Substitutions in a nanobody against a TIGR01244 family phosphatase

The target is a TIGR01244 family phosphatase from Thiopseudomonas alkaliphila.

Target sequence: MDIKKISDSFSVVAQLQASDLEAVKAAGFKTLINNRPDAEDEGQPLNDDIAKKAAELDLVFYYLPVISGQVTDEAAAEFEKILAKVEAPVLAFCRSGNRCLCLWSLVNASQNKKPFAELQATAQQAGFDLTNLQARIEQRAGHA

Starting nanobody, numbered sequentially rather than by an antibody scheme: EVQLVESGGGLVQAGGSLRLSCVASGIDIGKDFIAWYRQPPGNERDWVATIAQKIIFYADSVKGRFTVSRDNAKNTLYLQMNSLEPEDTATYYCWDEDDNIWGQGTLVTVSS

Predicted complex (target, then binder):
Amino acid sequence: MDIKKISDSFSVVAQLQASDLEAVKAAGFKTLINNRPDAEDEGQPLNDDIAKKAAELDLVFYYLPVISGQVTDEAAAEFEKILAKVEAPVLAFCRSGNRCLCLWSLVNASQNKKPFAELQATAQQAGFDLTNLQARIEQRAGHA
Amino acid sequence: EVQLVESGGGLVQAGGSLRLSCVASGIDIGKDFIAWYRQPPGNERDWVATIAQKIIFYADSVKGRFTVSRDNAKNTLYLQMNSLEPEDTATYYCWDEDDNIWGQGTLVTVSS
Repeated sequence: MDIKKISDSFSVVAQLQASDLEAVKAAGFKTLINNRPDAEDEGQPLNDDIAKKAAELDLVFYYLPVISGQVTDEAAAEFEKILAKVEAPVLAFCRSGNRCLCLWSLVNASQNKKPFAELQATAQQAGFDLTNLQARIEQRAGHA
Repeated sequence: EVQLVESGGGLVQAGGSLRLSCVASGIDIGKDFIAWYRQPPGNERDWVATIAQKIIFYADSVKGRFTVSRDNAKNTLYLQMNSLEPEDTATYYCWDEDDNIWGQGTLVTVSS
């Protein structure tokens, strides 16, 4: 389990198993968000099995599935609403963490007026690349 | 080195069909998540479809007309486009999520 810290309040990780959630709780996370639709791969745990384990551990849990390659403005708006009402630190997961980071970046572009270069540097330090979101990030930040 | 190469674009009449290919090297097309995008002239890239290992997702605008398939032996992804409309005119790209790599694109022009 290789958790990638994005900010003091937000981290991303690749697909979790239900057995990983004890370590997630022990690491101090308060909220877990699943951005991965069920049934993408063989051996992928069902969302409901992860949600059940989260409830057993008193982790706040949200399911917001996002299709790979289709990080919509609607999904970003829903992600923003979730982030506004939950306790940090937040851990989000999908297949690789990429979709989670894209959502966070779109939200932060509009909320914090962060320029693309800053968000891209953060993404690259975590092993991701936001280039295909550059125009959307710049528009949200008002730097178009 | 990871590379994606699209081909099969061309000029077609409305109502016609084309099949696009995305040939991959340096990855296993059967394991990576690959998406098709299109960029209409003067517009931003639009998502078309994503193929995951077990499921395929389609944009509403292409459902029932476009079909994604793969040939693992040729390490190739296909986009079968039927009932083409002038609004389908675009440069079509494939994208690999795992390596964040784009192909060069192949132009499809649908005449009315």

All structures and effects described here are computed predictions, not measurements.

If the binder takes on Q53K, in CDR2, its engagement with the target will likely be impaired. Q53 makes a backbone-to-backbone hydrogen bond with target E40 and lies against D41. Lysine might seem a natural partner for these acids, but the variant cannot be placed reliably on the target, so charge complementarity alone appears insufficient here.

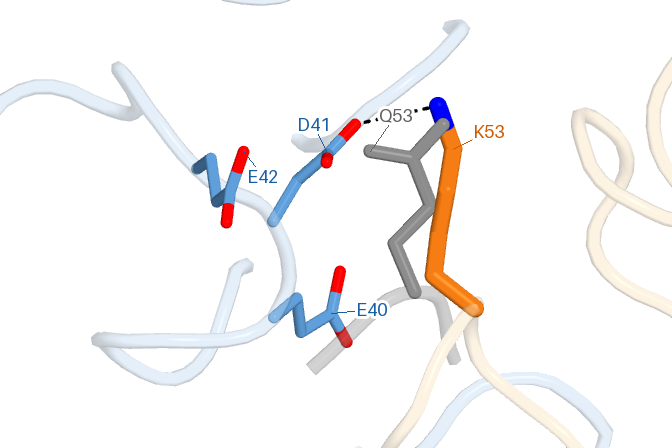
Close-up of Q53K by target E40, D41 and E42, with the old side chain in gray, the new one in orange and target residues in blue. These views use one predicted model apiece and draw its polar contacts as dashes; the text follows the consensus of the predictions, so the two can differ.

Should F57A be made, also in CDR2, predicted recognition of the target continues essentially unaltered. The phenylalanine rests on target P37 and I67, whereas alanine only grazes I67. Binder Y37 loses its hold on target G69, while binder Q53 gains a backbone hydrogen bond to D41 and binder W95 reaches N98. These changes may offset one another, and the starting sequence remains the template.

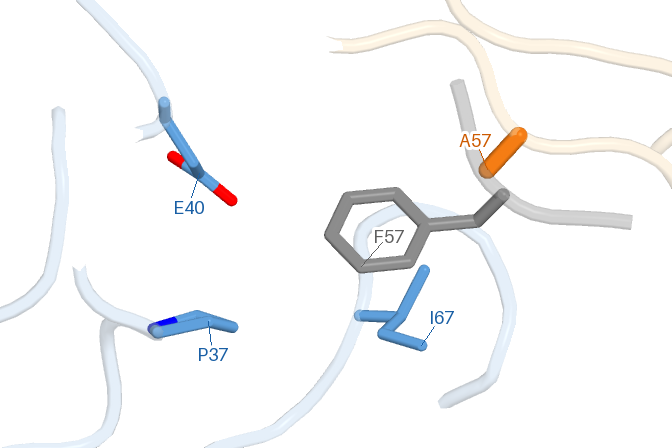
Close-up of F57A with target P37, E40 and I67.

The binder is altered by T50S, and its predicted grip on the target is loosened. T50, in CDR2, sits against target S68 and hydrogen bonds to its backbone. Serine keeps the hydroxyl, yet no dependable complex emerges. I would infer that threonine's methyl group helps fill the site or orient the hydroxyl.

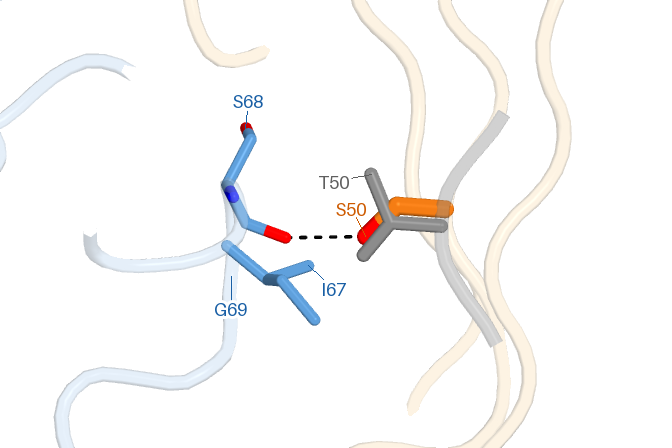
Close-up of T50S with target I67, S68 and G69.

In comparison to the template, the binder carrying A52I shows a large loss of predicted affinity. A52 tucks against target E40, just before the stretch of CDR2 whose backbone bonds to that residue. With isoleucine the binding mode becomes uncertain, plausibly because a branched side chain leaves too little room for this close approach.

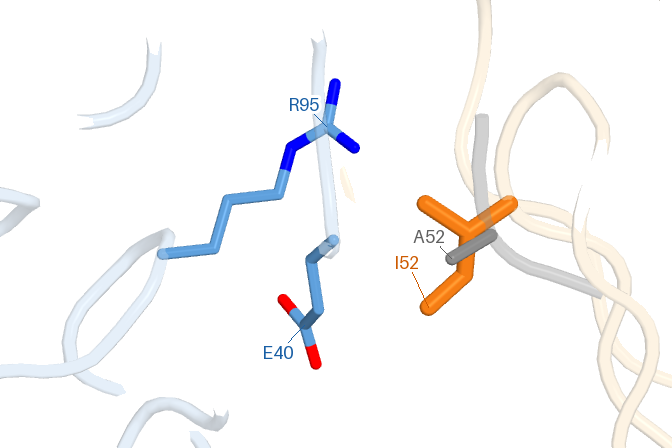
Close-up of A52I with target E40 and R95.

What N100K produces, in CDR3, is much weaker predicted binding. N100 lies against target D129 and hydrogen bonds to both its side chain and its backbone. Lysine could in principle pair with the aspartate, but the model settles on no convincing arrangement. A long, flexible cation seems a poor replacement for those short polar contacts.

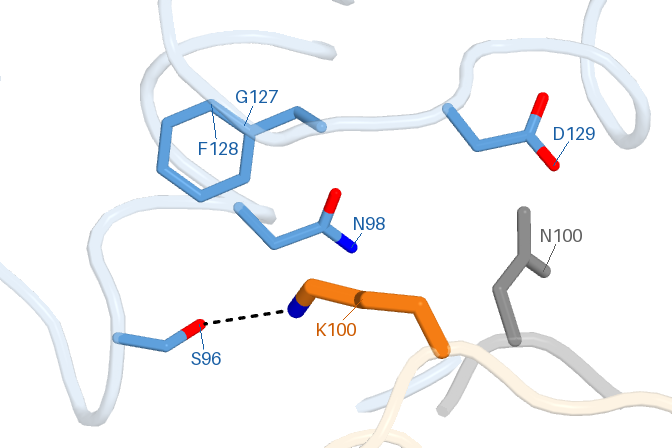
Close-up of N100K with target S96, N98, G127, F128 and D129.

If the binder instead takes on N100Y, its engagement will likely be enhanced. Tyrosine gives up the hydrogen bonds to target D129 but stays in contact with it, extends across F128 and N98, and hydrogen bonds to N98. A broader contact surface with a polar anchor probably outweighs what is lost. This variant becomes the template.

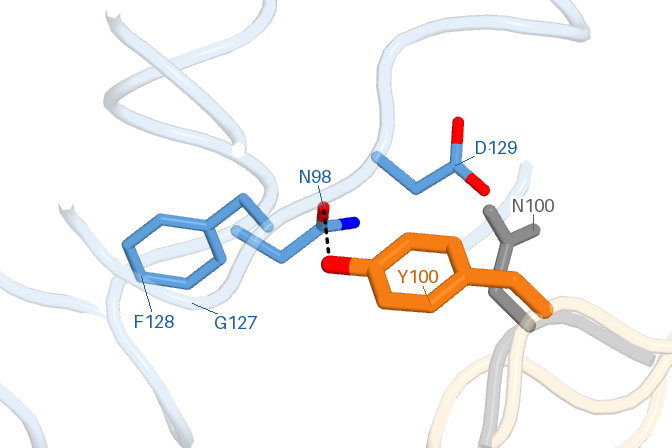
Close-up of N100Y with target N98, G127, F128 and D129.

Should F57L be made, predicted recognition deteriorates sharply. Leucine leaves target P37 and I67 for E40, and the whole binder shifts. Binder T50 loses its hydrogen bond to the S68 backbone, which binder Y37 now takes up, and binder F33 comes away from D41. Since alanine was tolerated in the earlier template, loss of the ring is an incomplete explanation; leucine's branched shape may favor the displaced arrangement.

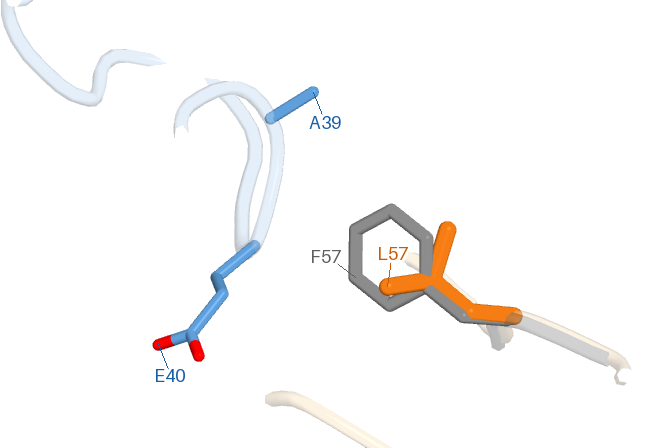
Close-up of F57L with target A39 and E40, the old binder laid onto the new pose.

The binder is altered by Q53Y, and its modelled grip is greatly loosened. The tyrosine touches target E40 and D41, but the backbone hydrogen bonds from binder positions 53 and 54 to E40 both disappear. Binder A52 also parts from E40, and F33 from D41. The ring seems to disturb the backbone pairing, and side-chain contact does not make up for it.

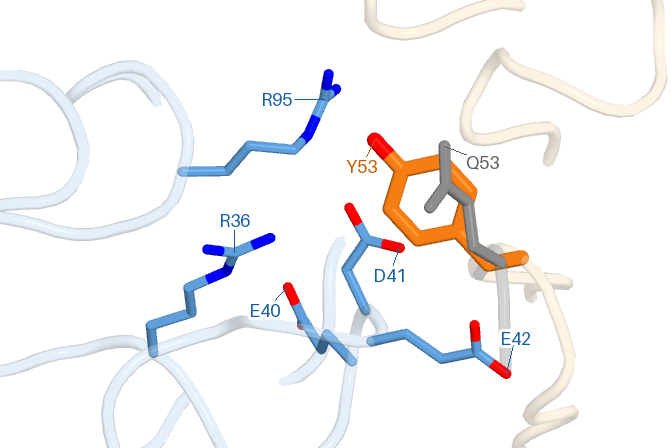
Close-up of Q53Y with target R36, E40, D41, E42 and R95.

Relative to the template, the binder carrying F33R, in CDR1, shows a steep fall in predicted affinity. F33 lies among target E40, D41, S68 and R95, a site of mixed charge. The arginine variant has no trustworthy placement. Although acids are within reach, a long positive side chain would also approach target R95 and R99, and repulsion there may dominate.

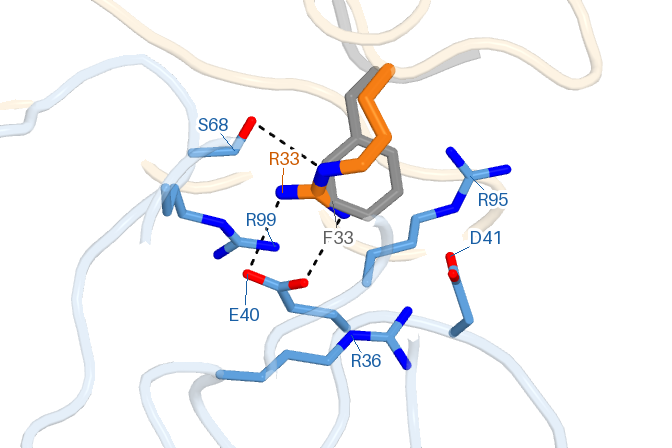
Close-up of F33R with target R36, E40, D41, S68, R95 and R99.

What T50H produces is far weaker predicted binding. The threonine's fit against target S68 and its hydrogen bond to that backbone give way to an ill-defined complex. Histidine can hydrogen bond too, but its ring is probably too bulky. Taken with serine, this suggests a site that is particular about size and shape.

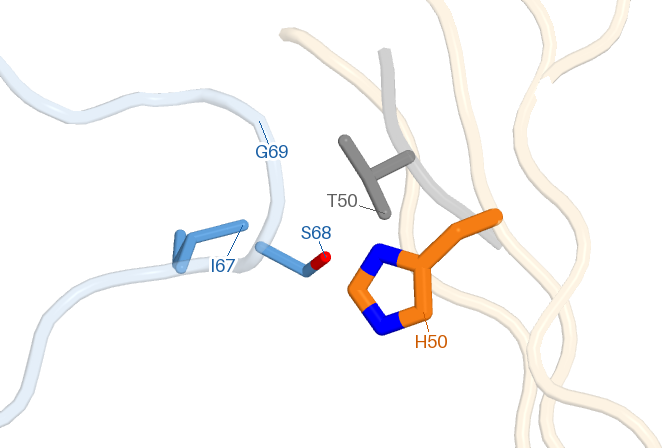
Close-up of T50H with target I67, S68 and G69.

If the binder takes on Y100P, its engagement will likely be severely impaired. Proline merely brushes target D129, abandoning the hydrogen bond to N98 and the contact with N98 and F128. Farther off, binder F33 leaves target S68 and binder F57 leaves P37, though binder K31 gains a backbone bond to R95. Proline removes the broad ring face and may also constrain CDR3 unfavorably.

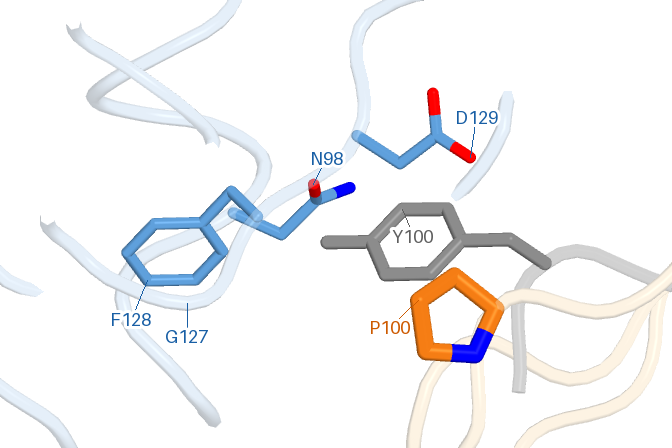
Close-up of Y100P with target N98, G127, F128 and D129.

Should W95T be made, in CDR3, predicted recognition deteriorates markedly. W95 covers target G69, where the absence of a side chain lets a flat ring come close to the backbone. With threonine the model cannot locate the binder with any assurance. The small residue presumably leaves a gap, and may also deprive CDR3 of internal support.

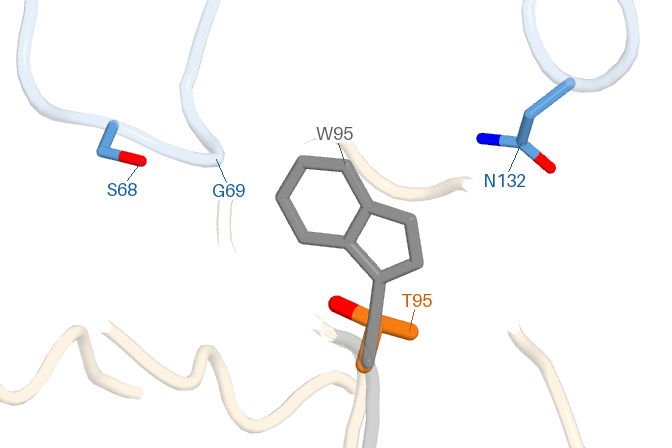
Close-up of W95T with target S68, G69 and N132.

The binder is altered by K54L, in CDR2, and its predicted grip is tightened. In the template, K54 forms a salt bridge with target E42, touches D41 and E42, and pairs its backbone with that of E40. Leucine sacrifices the salt bridge, keeps the rest, and adds close contact with E40. A surface ion pair is often worth little in water, so the better packing may count for more. K54L joins N100Y in the template.

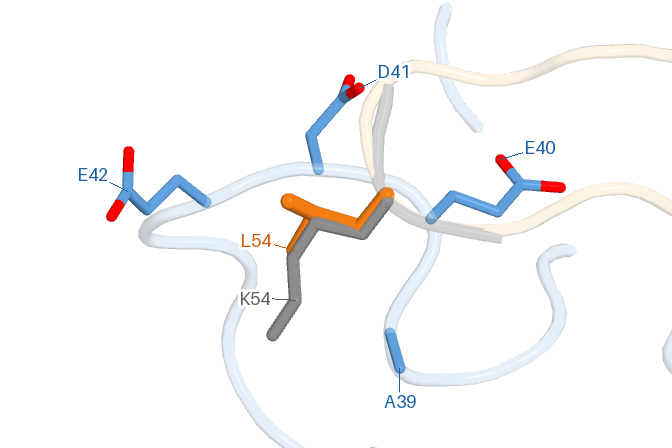
Close-up of K54L with target A39, E40, D41 and E42.

Compared with this template, the binder carrying F33Y shows a gain in predicted affinity. The ring keeps its contacts with target E40, D41, S68 and R95, and the residue now hydrogen bonds to R36, E40 and D41. Nearby, binder Q53 gains a backbone bond to D41 and binder F57 reaches E40. A hydroxyl can both donate and accept, which probably suits this mixture of charges. F33Y is carried forward.

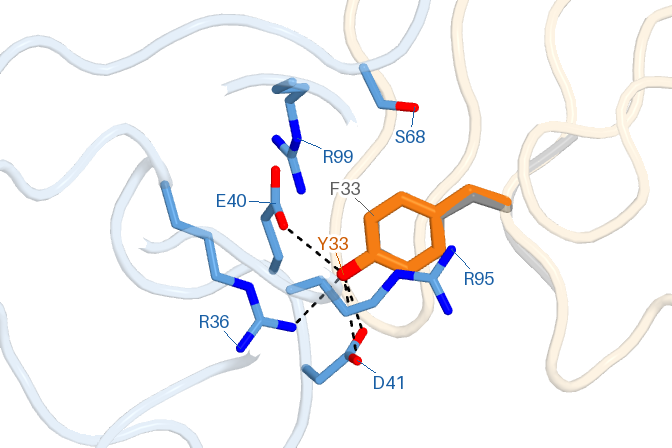
Close-up of F33Y with target R36, E40, D41, S68, R95 and R99.

What E97T produces, in CDR3, is essentially unaltered predicted binding. E97 hydrogen bonds to target S68 and N98 and forms a salt bridge with R95; threonine retains only the bond to S68. The charge thus appears dispensable, perhaps because binder D98 also pairs with R95. The template keeps E97.

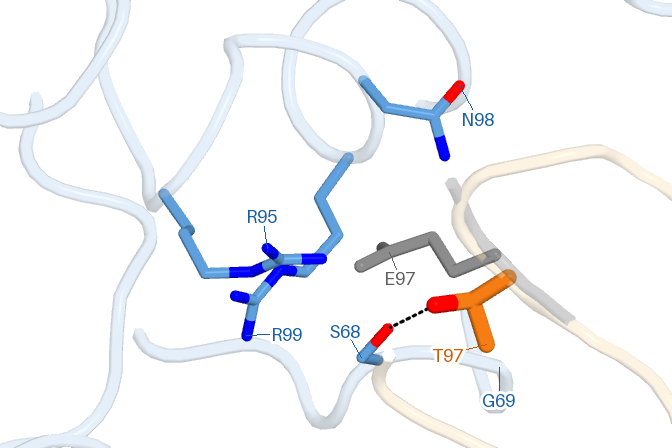
Close-up of E97T with target S68, G69, R95, N98 and R99.

If the binder takes on Y33D, its engagement will likely be preserved. Aspartate loses the hydrogen bonds to target R36, E40 and D41 and brings its charge uncomfortably close to the latter two. In return it forms salt bridges with R95 and R99 while still touching S68. Gains and losses seem to balance, which fits the idea that these arginines disfavored a positive residue here. Y33 stays in the template.

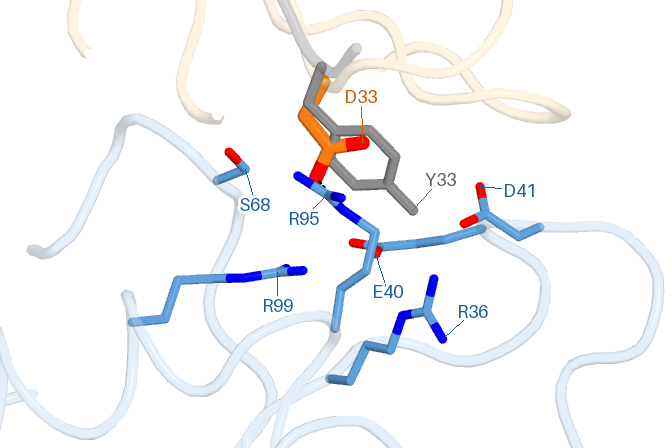
Close-up of Y33D with target R36, E40, D41, S68, R95 and R99.

Should Y100W be made, predicted recognition deteriorates. Tryptophan covers the same target residues, N98, F128 and D129, but fails to hydrogen bond to N98, and binder E97 loses its own bond to N98 as well. Aromatic surface alone appears to be insufficient, with tyrosine's size and hydroxyl better matched to this site. The template keeps Y100.

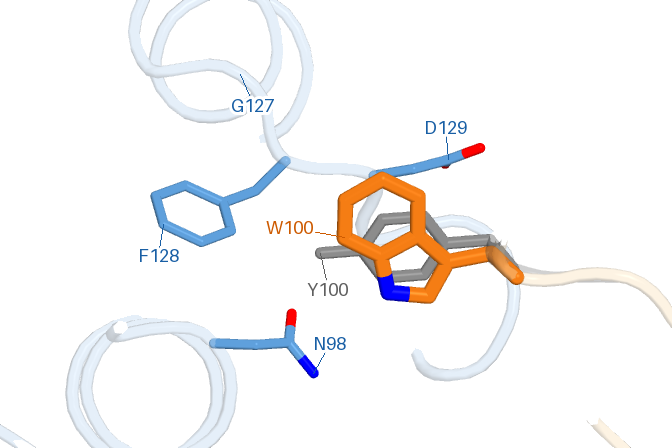
Close-up of Y100W with target N98, G127, F128 and D129.

The best design overall carries F33Y, K54L and N100Y. It has a confidently modelled interface and is predicted to bind far better than the starting nanobody.

Final sequence: EVQLVESGGGLVQAGGSLRLSCVASGIDIGKDYIAWYRQPPGNERDWVATIAQLIIFYADSVKGRFTVSRDNAKNTLYLQMNSLEPEDTATYYCWDEDDYIWGQGTLVTVSS

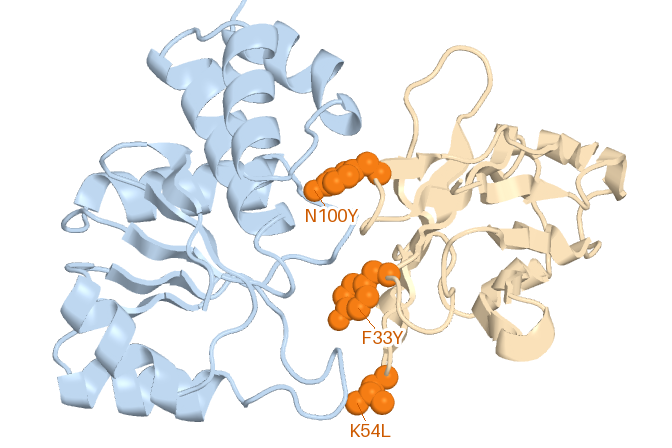
The whole final complex, with the target in pale blue, the binder in pale orange and the side chains that differ from the start as orange spheres.

The predictions favor a binder that fits closely against the target's loops. Along target E40 to E42, they favor an intact CDR2 backbone pairing, with small alanine at binder position 52, glutamine at 53 and leucine at 54. Against target S68 and G69, they favor threonine at 50 and tryptophan at 95. Framework residues Y37, W47 and W102 also contribute contacts, though they were not varied.

Tyrosine is favored at binder position 33, where it bonds to target R36, E40 and D41, although aspartate does about as well, apparently by engaging R95 and R99. Tyrosine is also favored at 100, where it spans target N98, F128 and D129 and bonds to N98. Binder position 97 tolerates threonine, and 57 tolerated alanine in the starting design.

The predictions argue against adding positive charge merely because target acids are nearby, as at binder positions 33, 53 and 100. They also disfavor extra bulk at 50, 52 and 53, smaller side chains at 50 and 95, leucine at 57, and proline or tryptophan at 100.